Mutating a nanobody against a ferredoxin domain

The starting design is a 122-residue nanobody modeled against a (2Fe-2S) ferredoxin domain-containing protein from Alphaproteobacteria. All structures here are computed, and each verdict on binding is a prediction from the modeled interface, not a measurement.

Target: MKRVRSNWQGAVLVCGKCQKKLKGGFGPKRKNSLTKELRAHCGLAKGRKGRLGIVEVKCLDICPKKAVVALNTNHSGVWQIIEPGSDMEHVTAALGIDCQAEPGS

Starting design: QVQLVESGGGLVQPGGSLRLSCAASGFTISDYAMGWYRQAPGKQRELVARFYSDLPSYYADSVKGRFTISGDNAKNTVYLQMNSLKPEDTAVYYCNAEDIYGYISRDSPRYWGQGTQVTVSS

The two are predicted to dock like this:
Amino acid sequence: MKRVRSNWQGAVLVCGKCQKKLKGGFGPKRKNSLTKELRAHCGLAKGRKGRLGIVEVKCLDICPKKAVVALNTNHSGVWQIIEPGSDMEHVTAALGIDCQAEPGS
Amino acid sequence: QVQLVESGGGLVQPGGSLRLSCAASGFTISDYAMGWYRQAPGKQRELVARFYSDLPSYYADSVKGRFTISGDNAKNTVYLQMNSLKPEDTAVYYCNAEDIYGYISRDSPRYWGQGTQVTVSS
Repeated sequence: MKRVRSNWQGAVLVCGKCQKKLKGGFGPKRKNSLTKELRAHCGLAKGRKGRLGIVEVKCLDICPKKAVVALNTNHSGVWQIIEPGSDMEHVTAALGIDCQAEPGS
Repeated sequence: QVQLVESGGGLVQPGGSLRLSCAASGFTISDYAMGWYRQAPGKQRELVARFYSDLPSYYADSVKGRFTISGDNAKNTVYLQMNSLKPEDTAVYYCNAEDIYGYISRDSPRYWGQGTQVTVSS
């Protein structure tokens, strides 16, 4: 069995089905997926070298209409239902993930 | 009625200490992510520290090792202990509460205090 090291201190699981149905909804022009916007807001690289993983999963078996389900693996008992247009400072606070905020508006 | 009332600001010399308090009413702090933000003249507001009842606290790199955020559920109050203060810490400090349960939207409640001035000057 081979092993690969990672810098992840945890992960955010994001419902891929929710994001696919919503086709964006986040960021300044609401063009970005939640996944993309979280990475941008927190300055995260893709892959195992980032401090936090952002992982799309197929389905979390919660099917909100116009929203995305996500959870922090370090707080997996609390799942968040996140509407398009939600502020990333609020979203990251609610998910319990620490990151530097982009300059706000 | 939700209300956040900050106190404990003031004038202090470099190297000194202050303890900010944020007394909350109208909600229970253990149900919220409680934060301290600051805004210096001509700069954007920045997150300084955030307290979670069930996760480790967050600190901005500029204050790590000098500031400590804590919560007292019995008094429904969040504190920011600020040690080894520098002139760069001069700002208005705002208490913030983010509703972290359930449904997150543009309309989700986010609460702010009116702010307390901290001035670090020799």

Residues are numbered sequentially along each chain, not by an antibody scheme. The binder's CDR3 runs beside the target's Q80–I82 strand and the following loop, making backbone hydrogen bonds, and leans on the E89–A94 helix. CDR2 reaches target H75, A93 and the loop from G96 onward, while framework Y37 meets target E89. Each mutant is built from and compared with the reference, the best design so far.

1. Q: What do Y52N, P56I and Y58D do together in CDR2? Binder Y52 hydrogen-bonds to the backbone of target A93 and touches G96, P56 has no stable partner, and Y58 lies against target D98 and C99. A: The mutant is expected to be a much weaker binder, and the model cannot place it reliably. Losing two aromatic rings and putting an acid near target D98 could both hurt, but the mutations cannot be judged separately.

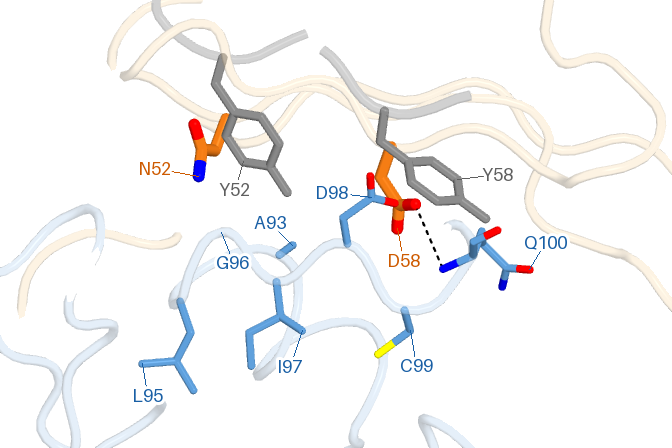
Y58D and Y52N near target A93, G96, D98 and C99, with old side chains in gray, new ones in orange and target residues in blue. The close-ups each come from a single predicted structure, whose polar contacts are dashed; some don't hold up in repeat predictions, and the text doesn't count them.

2. Q: How do E98Y, I100T and R106P fare in CDR3? Binder E98 touches target H90 and A93, I100 meets A94 and bonds through its backbone to Q80, and R106 lies on G85, near the like-charged target R30. A: The predicted effect is strongly positive, and this becomes the reference. Y98 extends the helix contact to E89, T100 keeps A94, and P106 rests on G85 and S86. Binder G102 gains backbone bonds to Q80 and I81, although binder R110 loses its salt bridge to D87. Broader helix coverage and less charge repulsion may both contribute.

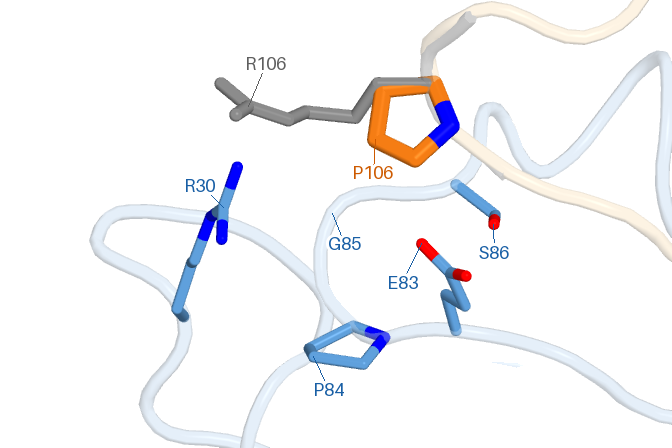
R106P beside target R30 and the E83–S86 loop.

3. Q: What happens with I104P? Binder I104 makes backbone hydrogen bonds with target I81, E83 and S86, and nestles against I82, H90 and A94. A: It underperforms badly in silico, with no trustworthy pose. Proline has no amide hydrogen to donate and restricts the backbone, so it probably disrupts the pairing with the target strand.

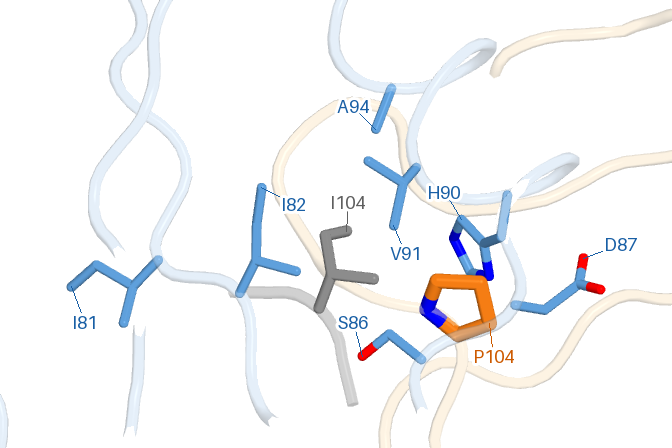
I104P laid onto the earlier design's pose, near target I81, I82, S86 and H90.

4. Q: What about Y98I, where the binder's tyrosine spans target E89, H90 and A93? A: The mutation is computed to be unfavorable. Isoleucine keeps H90 and A93 but loses E89, while binder R110 regains its salt bridge to D87. The shorter side chain seems to cover too little of the helix.

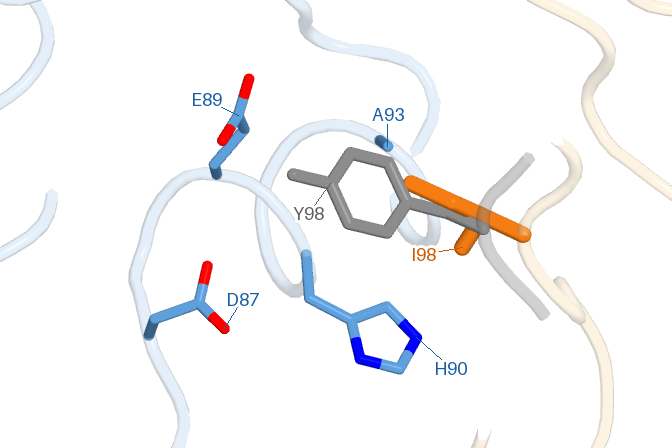
Y98I beside target D87, E89, H90 and A93.

5. Q: What comes of combining D54E, Y98Q and I104M? Binder D54 hydrogen-bonds to target H75, Y98 covers E89, H90 and A93, and I104 sits between strand and helix. A: This mutant is expected to be a far weaker binder, and its placement is uncertain. All three new side chains are flexible and may fit less snugly, but there are no dependable contacts to show which matters.

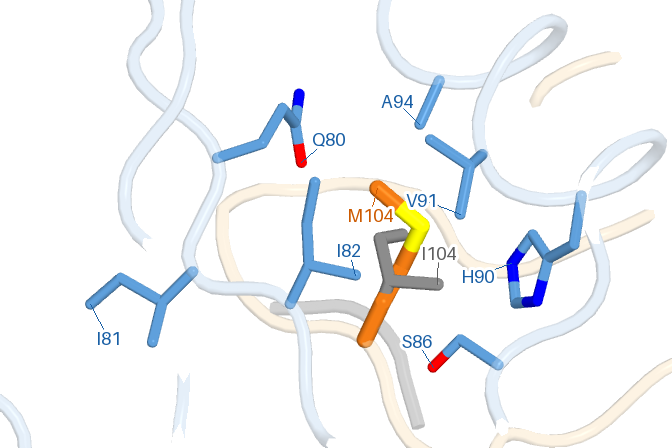
I104M among target Q80, I82, H90, V91 and A94.

6. Q: Does Y58H matter, given that binder Y58 rests on target D98? A: The predicted effect is neutral, so the reference stays. Histidine touches target G96, I97 and D98, and binder R50 gains a salt bridge to E89. Either ring appears to serve here, and added contacts do not guarantee a better prediction.

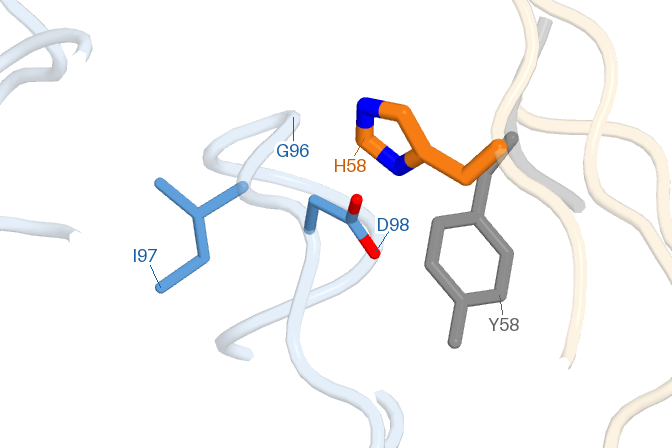
Y58H beside target G96, I97 and D98.

7. Q: How does I104T compare? The binder's isoleucine contacts target I82, H90 and A94 alongside its backbone bonds. A: It performs about the same in silico and is not kept. Threonine retains the bonds to I81, E83 and S86 and the contact with H90, but lets go of I82 and A94. Like isoleucine, it branches at the beta carbon, which may help preserve the extended backbone.

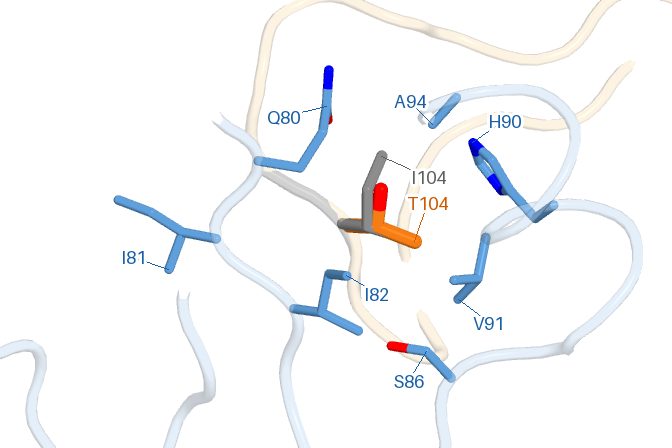
I104T near target I81, I82, S86, H90 and A94.

8. Q: What does R110K do, where the binder's arginine only grazes target D87 and H90? A: The mutant is expected to be a stronger binder and becomes the reference. Lysine settles against D87 and forms a salt bridge, while binder I104 slips off A94. The charge is unchanged, so the gain may come from placing a compact charged tip closer to the acid.

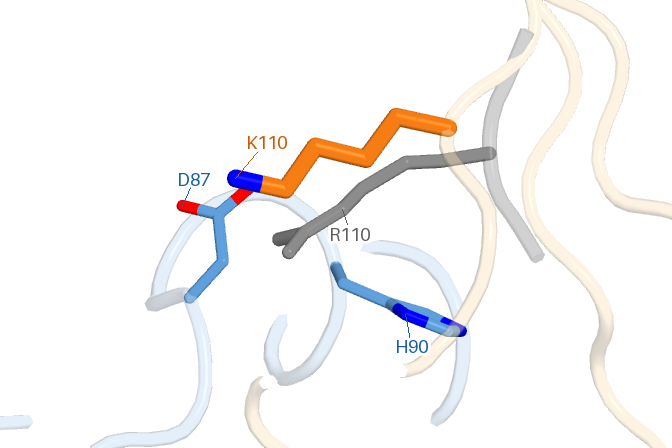
R110K beside target D87 and H90.

9. Q: What if T100I restores the original residue? Binder T100 touches target A94 and bonds through its backbone to Q80. A: The predicted effect is negative. Isoleucine keeps both interactions, but its surroundings shift. Among other changes, binder A33 leaves target A93 and binder G102 loses its bond to I81, while binder Y98 gains one to E89. The smaller threonine may seat the loop better, though these mixed changes give no clear explanation.

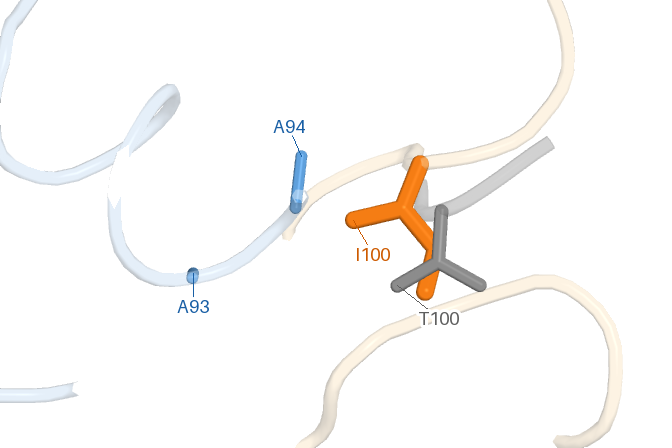
T100I next to target A93 and A94.

10. Q: How does L55R play out, where the binder's leucine lies against target N74 and H75? A: It underperforms in silico. Arginine stays on H75 and adds a hydrogen bond to it, but loses N74. Leucine's compact, nonpolar shape may suit this loop better than a long charged chain that is costly to strip of water.

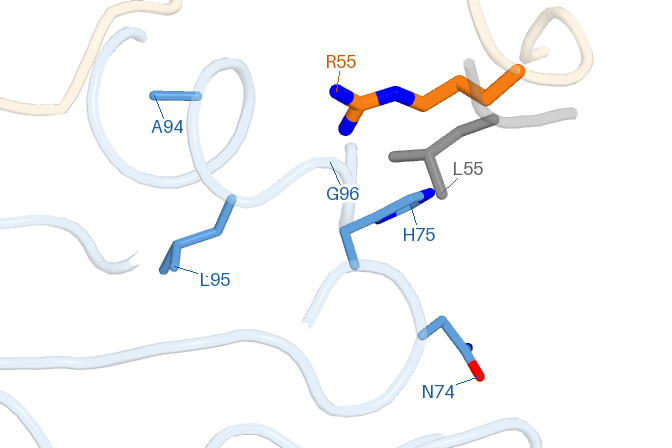
L55R near target N74, H75 and A94–G96.

11. Q: What does Y98Q do alone? In this reference, binder Y98 covers target E89, H90 and A93 and hydrogen-bonds to D87. A: The change is computed to be highly unfavorable. Glutamine keeps only H90, and nearby, binder A33 loses A93 and binder Y37 loses a hydrogen bond to E89. As with isoleucine here, the likely problem is the missing broad ring. This mutation could by itself account for the result of mutant 5.

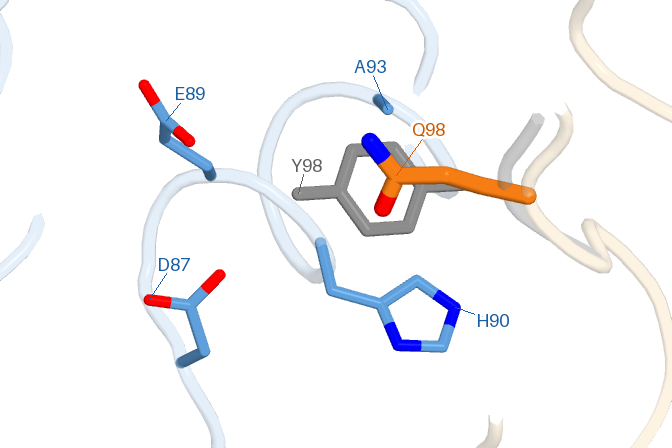
Y98Q beside target D87, E89, H90 and A93.

12. Q: What follows from D99G, G102R and P106Y? Binder D99 bonds through its backbone to target H90, G102 does so to Q80 and I81, and P106 rests on G85 and S86. A: The predicted effect is strongly negative. G99 keeps its bond, but R102 holds only I81 and Y106 merely brushes the loop. Binder I104 gains A94 but loses Q80 and V91, and K110 sits less closely on D87. Exchanging glycines and a proline probably reshapes CDR3, though no single mutation can be blamed.

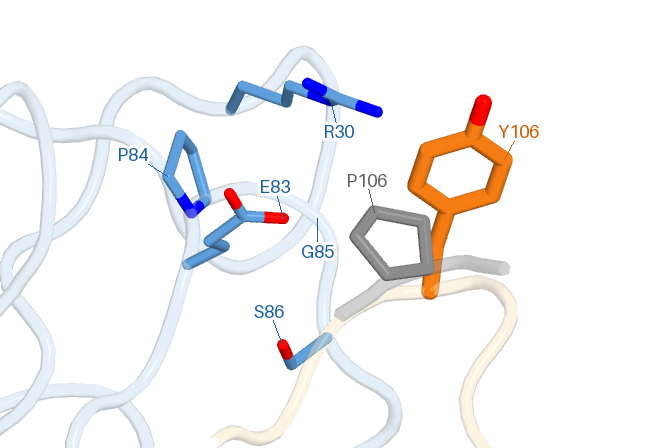
P106Y beside target R30 and the E83–S86 loop.

13. Q: Where does Y103V lead? Binder Y103 lies across target I81 and E83 and hydrogen-bonds to E83. A: The mutant outperforms the reference in silico and takes its place. Valine touches the same residues without that hydrogen bond. Binder I104 regains A94, while G102 loses its backbone bond to I81. Valine's preference for strand geometry may suit this stretch, although the contacts alone do not explain the gain.

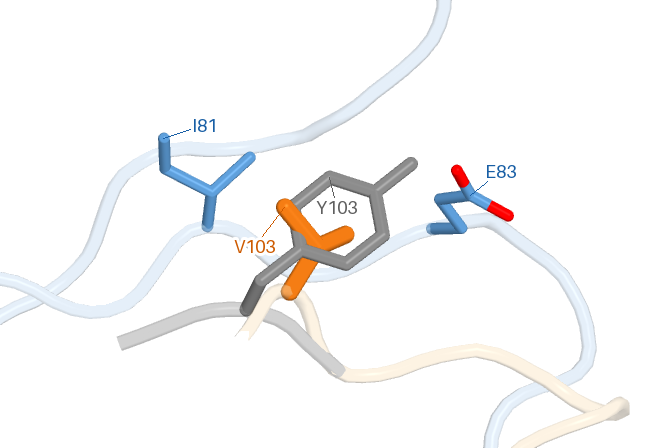
Y103V against target I81 and E83.

14. Q: What is the effect of I104F? Binder I104 now contacts target Q80, I82, H90, V91 and A94. A: The mutant is expected to be a much weaker binder. Phenylalanine preserves the backbone bonds but loses I82 and V91. Since threonine was tolerated with fewer contacts, the likelier cause is a ring too bulky for the gap between strand and helix.

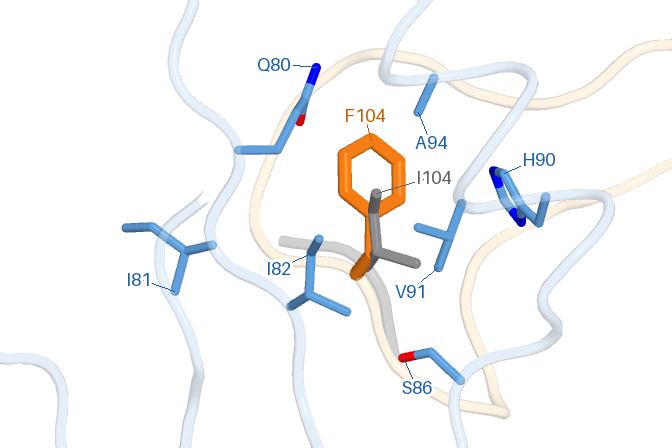
I104F among target Q80, I82, H90, V91 and A94.

15. Q: How do D54S, Y98V and I104R behave together? Binder D54 leans on and bonds to target H75, Y98 spans E89, H90 and A93, and I104 fills the gap beside the strand. A: The combination is computed to be very unfavorable. S54 keeps only the hydrogen bond, V98 trades E89 for A94, and R104 bonds to Q80 but loses H90. Losing the tyrosine and putting a charge beside target I82 and V91 are both plausible causes.

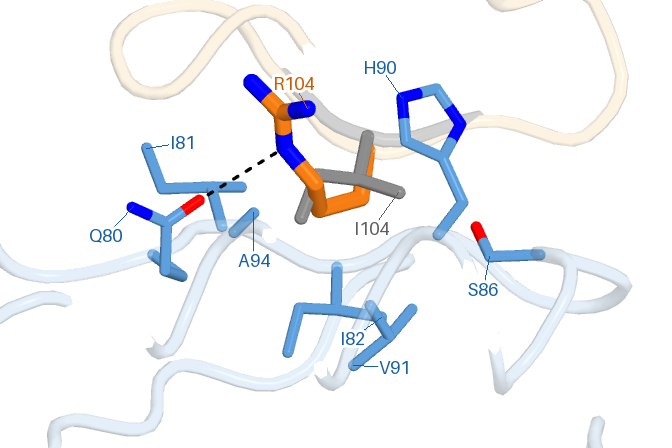
I104R among target Q80, I82, H90, V91 and A94.

16. Q: What about Y58S, Y98L and I104V? Binder Y58 touches target D98, binder Y98 covers the helix, and I104 contacts both strand and helix. A: This mutant underperforms by a wide margin in silico. S58 still touches target D98, but L98 loses A93 and V104 loses Q80 and A94. Binder D99 also gives up its bond to H90, while binder S108 gains one. The lost ring at binder position 98 is a likely contributor, so this says little about valine at 104.

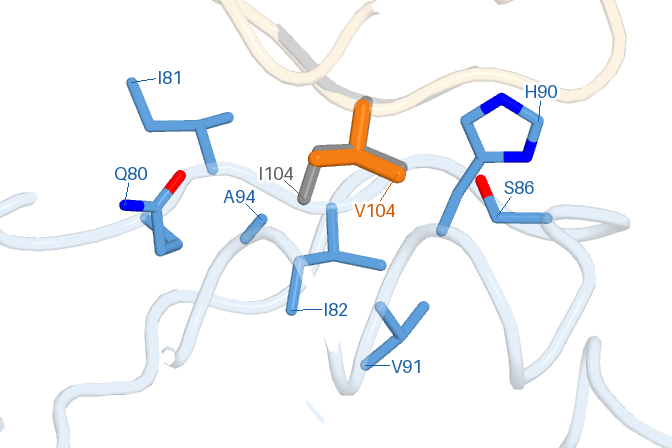
I104V among target Q80, I82, H90, V91 and A94.

The best design is mutant 13, which carries E98Y, I100T, Y103V, R106P and R110K. It is expected to be a much stronger binder than the start, and its interface is modeled with confidence.

Final design: QVQLVESGGGLVQPGGSLRLSCAASGFTISDYAMGWYRQAPGKQRELVARFYSDLPSYYADSVKGRFTISGDNAKNTVYLQMNSLKPEDTAVYYCNAYDTYGVISPDSPKYWGQGTQVTVSS

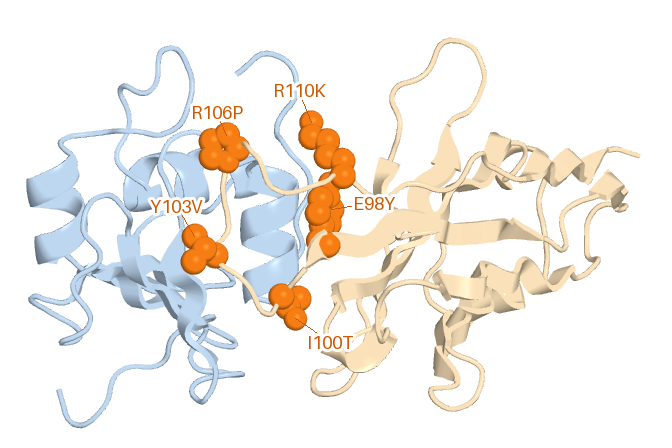
The whole final complex, with the target in pale blue, the binder in pale orange and side chains that differ from the start as orange spheres.

So what does this target want? The predictions favor a CDR3 that pairs with the backbone of target I81 and E83 while covering the neighboring helix. At binder position 98 they favor tyrosine, the only residue tried that spans target E89, H90 and A93. At 104 they favor a compact, beta-branched side chain with a free backbone amide: isoleucine, with threonine comparable in an earlier reference.

Around that core, the predictions favor threonine over isoleucine at binder position 100, valine over tyrosine at 103, and lysine over arginine at 110, although lysine's salt bridge to target D87 is not evident in the final model. Binder G102 and P106 belong to the favored loop, but neither was tested alone. In CDR2, the best model keeps Y52 at target A93, D54 and L55 at target H75, and a ring at binder position 58, where tyrosine and histidine perform alike.

The changes to avoid, by prediction, are proline or a bulky ring at binder position 104, loss of the ring at 98, and arginine at 55.